Shaping a minibinder against an XdhC Rossmann domain

The target, an XdhC Rossmann domain-containing protein from the Terrabacteria group: MEPHAPAPTLVVFSATPIAKALLRWAVDLGFRPVFVETRTERMAGAEWPRAVTDLGQLAAALGADVYAVHTDHDAPDLVQSLEVILPCNPRFIGLVGSRRHTGHHLEVLRAKGVEESVIERIQSPVGLDLGAVTPSEIALSILAGLVAVRRQGRGGWKQGGR

The starting design, a 77-residue minibinder: SSFLEGLAKDIKPFFANLKGSTYEELKEKIRNILKKYGVSREELLELMFEYIKKNPEYEGMDDQIEDLFDEIEAEDQ

The site includes the target's His73, a stretch from Gly97 to His101 that carries Arg99 and Arg100, and a loop from Gly131 to Thr134 leading toward Ile138. The binder meets it mainly with its third and fourth helices. Structures and outcomes here are all computed, and no affinity is measured. Each variant makes one or more swaps in the working design, the best so far, and is compared with it.

What do p.Asp63Gln and p.Gln64Glu do in the fourth helix? The variant is predicted to bind better and becomes the working design. Asp63 hydrogen-bonds to the target's backbone at Ser98 and Arg99, whereas Gln63 bonds at Gly97 and Val126. A longer amide that can both donate and accept may suit this backbone. Glu64 still rests against the target's Ala132 and Ile138, and neither swap can be credited alone.

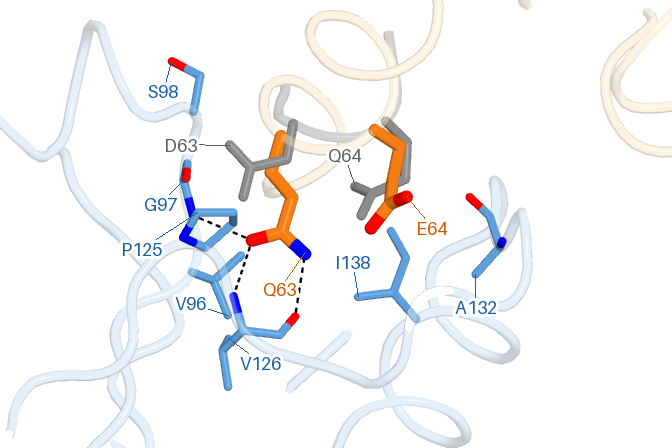
The swaps p.Asp63Gln and p.Gln64Glu near the target's Gly97, Val126 and Ala132, with old side chains gray, new ones orange and target residues blue. Only one of the repeated predictions is pictured each time, with dashes for its possible hydrogen bonds; a bond that most other predictions lack is treated as absent in the text.

How do p.Glu59Leu and p.Gly60Val fare in the loop before that helix? Predicted affinity falls, and the pair is dropped. The modelled placement is uncertain, but leucine cannot keep Glu59's salt bridge to the target's Arg42, and valine may restrict a loop that glycine leaves flexible.

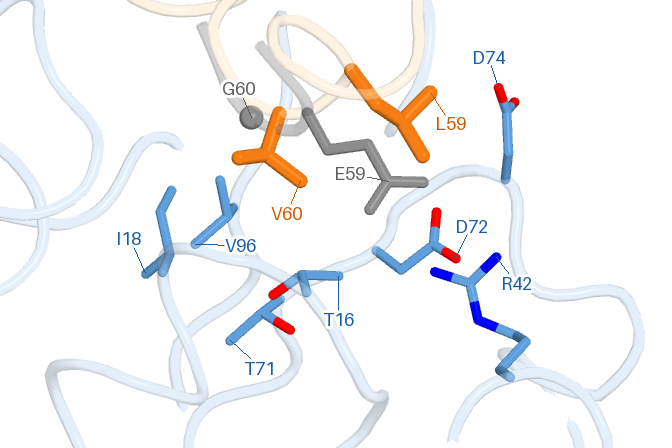
The swaps p.Glu59Leu and p.Gly60Val, with the target's Thr16, Ile18 and Arg42.

What about p.Asp62Gln with p.Glu64Tyr? This variant is predicted to bind far worse, with no reliable placement on the target. Asp62, which stays, hydrogen-bonds to the target's His73, Ser98 and His101. Lengthening it may upset that network, or tyrosine may be too bulky at 64.

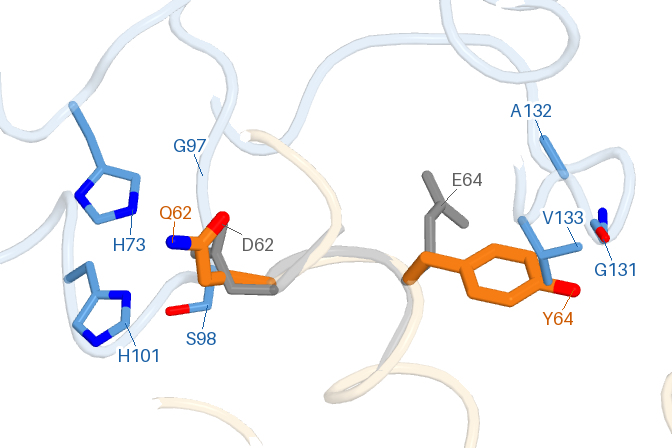
The swaps p.Asp62Gln and p.Glu64Tyr, laid onto the earlier design's pose near the target's His73, Ser98 and Ala132.

What follows from p.Glu42Phe and p.Glu64Pro? Predicted affinity drops sharply, the binding geometry is again uncertain, and both are discarded. Phenylalanine cannot replace Glu42's salt bridge with the target's Arg100, and proline may distort the fourth helix.

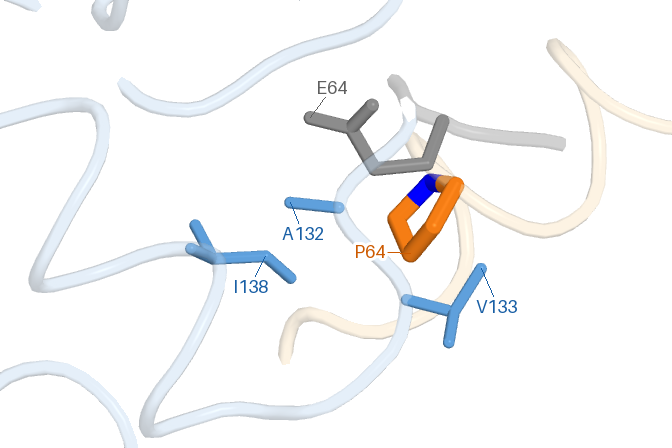
The swap p.Glu64Pro beside the target's Ala132, Val133 and Ile138.

How does the third helix respond to p.Phe49Asp? The swap is predicted to stabilize the complex and is kept. Phe49 lies against the target's Ser98, Arg100 and His101, while Asp49 forms a salt bridge with Arg100 and a hydrogen bond with His101. This polar, positive patch seems to prefer a carboxylate to a ring, even though the binder's Glu42 loses its own bridge.

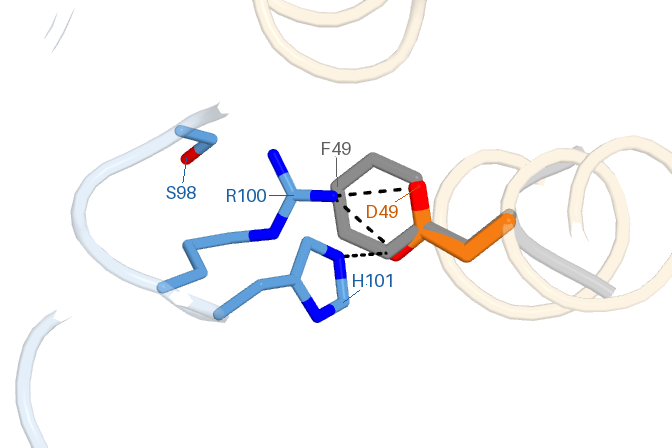
The swap p.Phe49Asp with the target's Ser98, Arg100 and His101.

What does p.Asp62His do on its own? Predicted affinity decreases, so aspartate remains. Its hydrogen bonds to the target's His73 and the Ser98 backbone give way to a glancing contact, and the binder's Asp49 loses its bond to the target's His101. The ring probably cannot reproduce the small carboxylate's geometry.

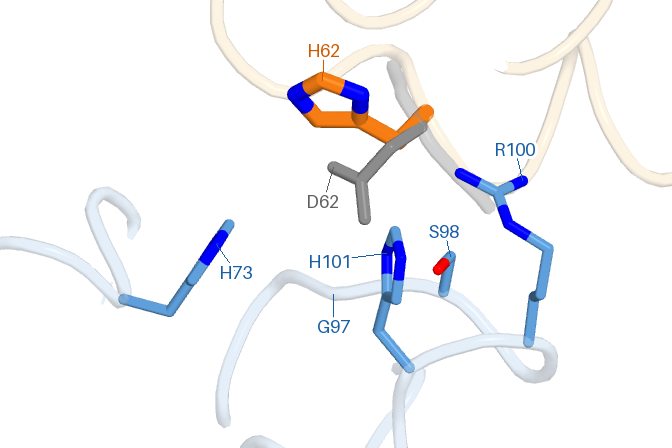
The swap p.Asp62His among the target's His73, Ser98 and His101.

Where do p.Asp49Ser, p.Glu57Ala and p.Met61Leu lead? Together they are predicted to destabilize the complex greatly, and none is kept. Ser49 loses the bridge to the target's Arg100 and the bond to His101. Leu61 lacks methionine's contact with the target's Val133, and loop position 57 stays peripheral. The lost charge is a plausible cause, though it is not isolated.

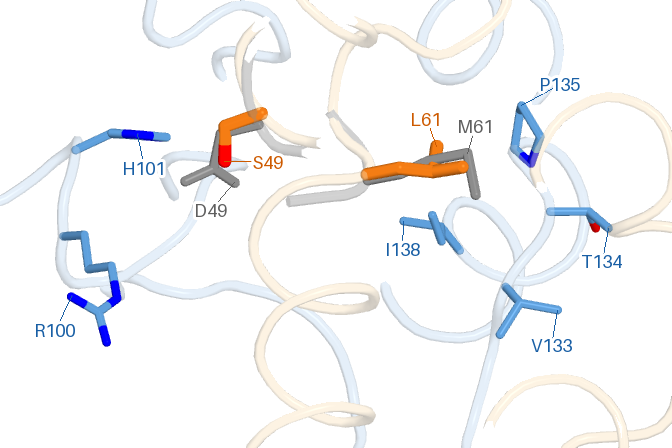
The swaps p.Met61Leu and p.Asp49Ser, with the target's Arg100, His101, Val133 and Pro135.

What comes of p.Leu18Lys, p.Leu45Gln and p.Glu57Gln? The variant is predicted to bind worse and is set aside. Lys18, in the first helix, gains a hydrogen bond to the target's Val133 backbone, while positions 45 and 57 keep similar contacts. Elsewhere, the binder's Tyr23 leaves the target's Val133 and its Glu66 loses a bridge to Arg100, which may outweigh the gain.

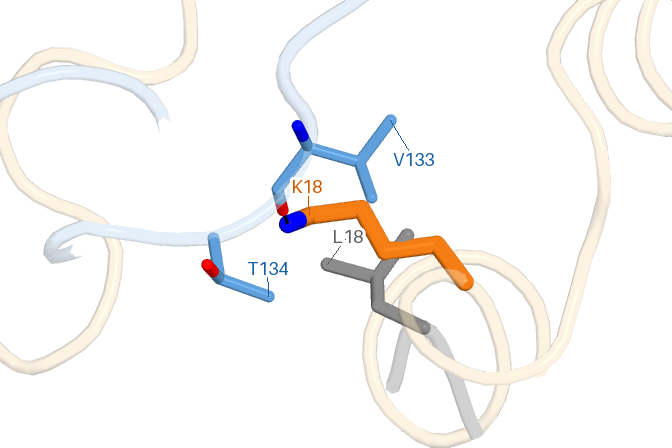
The swap p.Leu18Lys beside the target's Val133 and Thr134.

And if p.Leu18Lys comes with p.Tyr23Val and p.Glu59Gln? Predicted affinity falls, leaving the working design unchanged. Lys18 touches the target's Val133, but Val23, in the second helix, loses tyrosine's contacts with Gly131 and Val133. Gln59 trades the bridge to the target's Arg42 for backbone hydrogen bonds at Ile18 and Thr71. The new contacts apparently do not repay the losses.

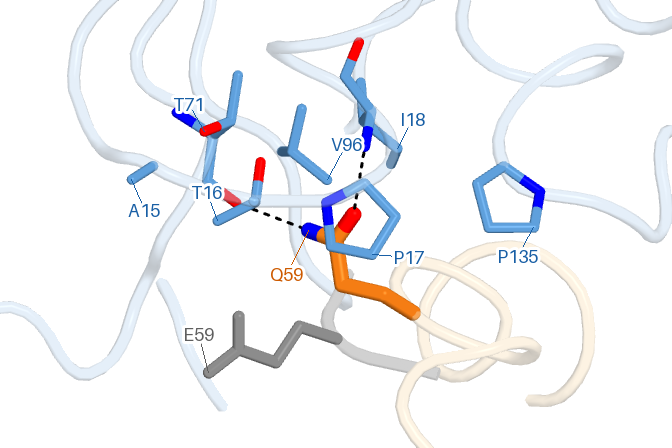
The swap p.Glu59Gln near the target's Thr16, Ile18 and Thr71.

What is the effect of p.Glu66Arg in the fourth helix? Predicted binding is far worse, and no dependable pose emerges. Glu66, which is retained, bonds to the target's Ser98 and pairs with Arg100. Reversing its charge beside the target's arginines probably turns attraction into repulsion.

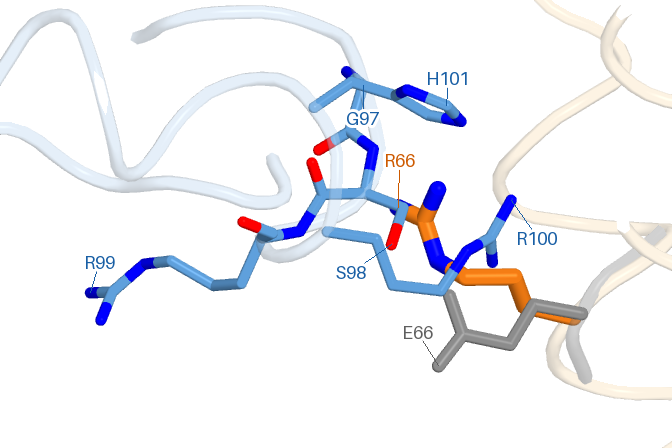
The swap p.Glu66Arg, laid onto the earlier design's pose beside the target's Ser98, Arg99 and Arg100.

What happens with p.Glu64Ala? Predicted affinity rises, and alanine joins the working design. Glu64 sits against the target's Ala132 and Ile138 without a charged partner, whereas Ala64 touches Val133. The binder's Asp62 also regains its bond to the target's His101. A small, helix-friendly residue may let the surfaces settle together without burying a charge.

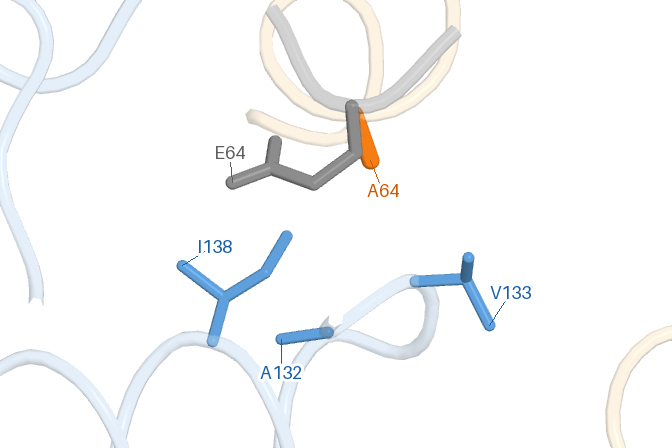
The swap p.Glu64Ala with the target's Ala132, Val133 and Ile138.

How does p.Ala64Leu compare? It is predicted to bind far worse, so alanine stays. Leucine also touches the target's Val133, while the binder's Tyr23 loses contact with that residue. The contacts alone hardly explain so large a drop, but there may be too little room for a branched side chain.

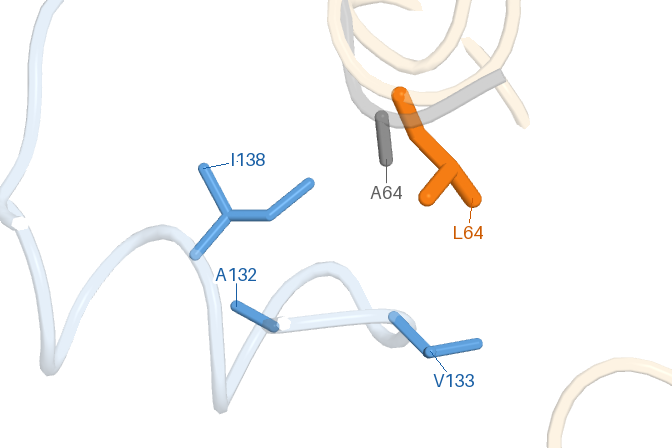
The swap p.Ala64Leu with the target's Ala132, Val133 and Ile138.

What do p.Tyr23Arg and p.Arg41His bring? Predicted affinity increases, and both carry forward. Arg23 gives up tyrosine's contact with the target's Val133 but adds a hydrogen bond to the Gly131 backbone, a natural partner for arginine's donor groups. Position 41 makes no lasting contact before or after. The new bond is a likely contributor, although the swaps are not tested apart.

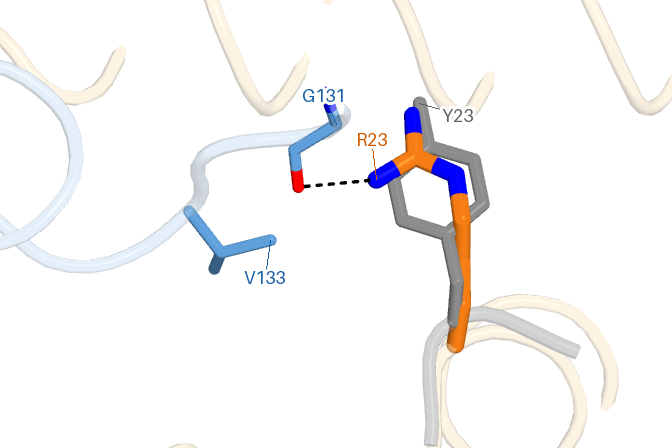
The swap p.Tyr23Arg beside the target's Gly131 and Val133.

What results from p.Leu45Asp, p.Asp62Tyr and p.Gln63Tyr? Predicted affinity falls steeply, and all three are dropped. Asp45 only grazes the target's Arg100, where leucine lies against it, and Tyr62 loses aspartate's whole network. Tyr63 bonds to the target's His73 instead of the Gly97 and Val126 backbone. The binder's Asp49 also loses its partners, suggesting that the polar center is broadly disrupted.

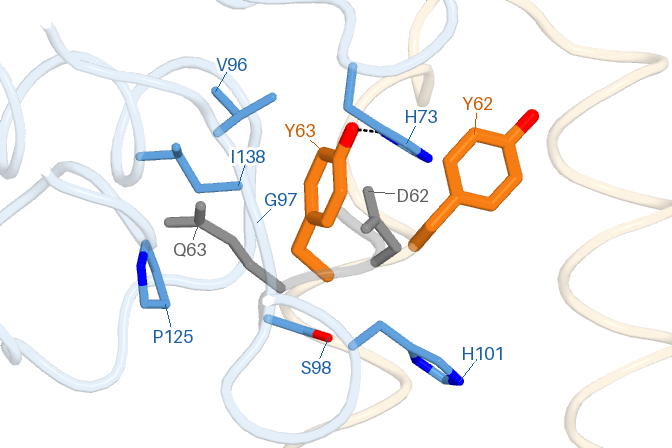
The swaps p.Gln63Tyr and p.Asp62Tyr among the target's His73, Gly97, Ser98 and His101.

How do p.Leu18Ala, p.Glu46Asp and p.Glu73Lys play out? The set is predicted to stabilize the complex and is adopted. Ala18 only brushes the target's Val133, which leucine contacts more fully, and the binder's position 73 stays clear of the interface. Asp46 gains a salt bridge to the target's Arg100, and the binder's Glu42 recovers one as Glu66 loses its own. This regrouping of acids may help, but no swap is isolated.

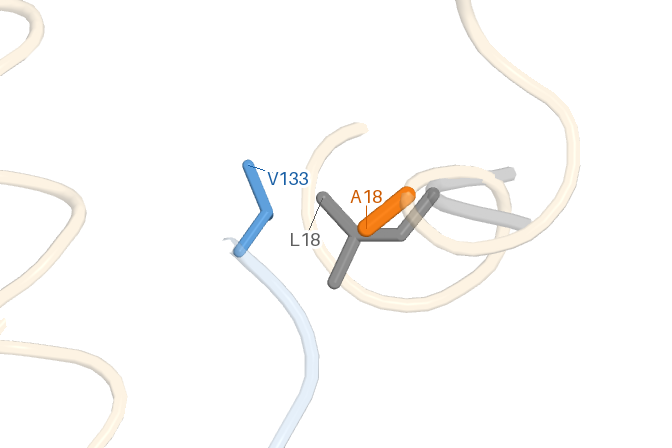
The swap p.Leu18Ala beside the target's Val133.

What does p.Ala18Met do from here? The variant is predicted to bind worse, and alanine is retained. Methionine makes fuller contact with the target's Val133, so the contacts do not explain the loss.

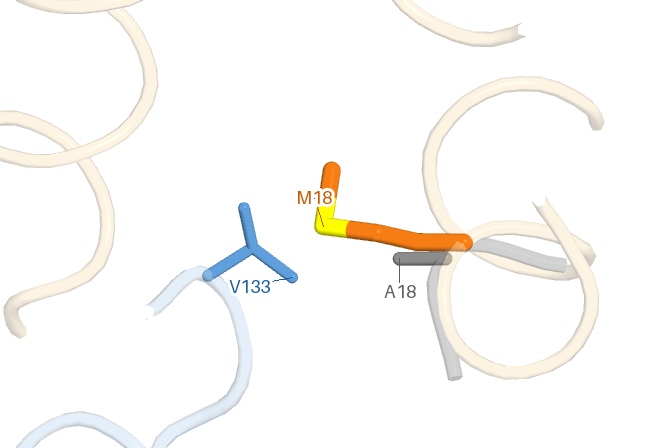
The swap p.Ala18Met beside the target's Val133.

The best design overall is the one reached with p.Leu18Ala, p.Glu46Asp and p.Glu73Lys. It also carries Arg23, His41, Asp49, Gln63 and Ala64, has a confidently modelled interface, and is predicted to bind far better than the start.

Its sequence: SSFLEGLAKDIKPFFANAKGSTREELKEKIRNILKKYGVSHEELLDLMDEYIKKNPEYEGMDQAIEDLFDEIKAEDQ

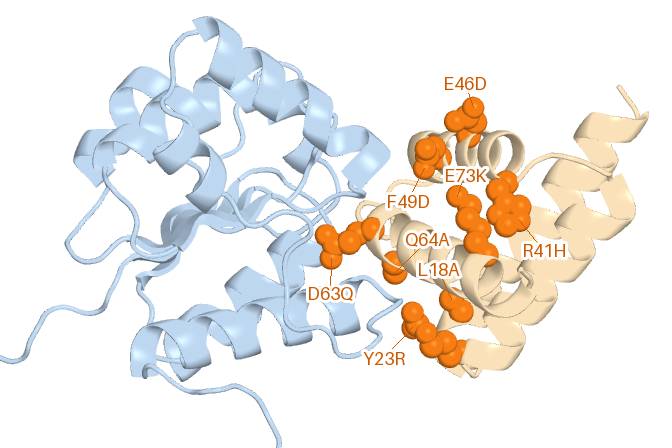
The whole final complex, with the target pale blue, the binder pale orange and side chains that differ from the start as orange spheres.

The predictions favor a binder that meets the target's arginines with acids: Glu42, Asp46 and Asp49 at Arg100, Glu66, Asp67 and Asp70 at Arg99, and Glu59 at Arg42. They favor a short carboxylate at binder position 62, by the target's His73 and Ser98. Designs that fare well also have Gln63 and Arg23 bonding to the target's backbone, while the binder's Leu26, Met61 and a small Ala64 cover the target's Val133. The predictions argue against a positive charge at binder position 66, rings at 49 or 62, and enlarging the alanines at 64 or 18.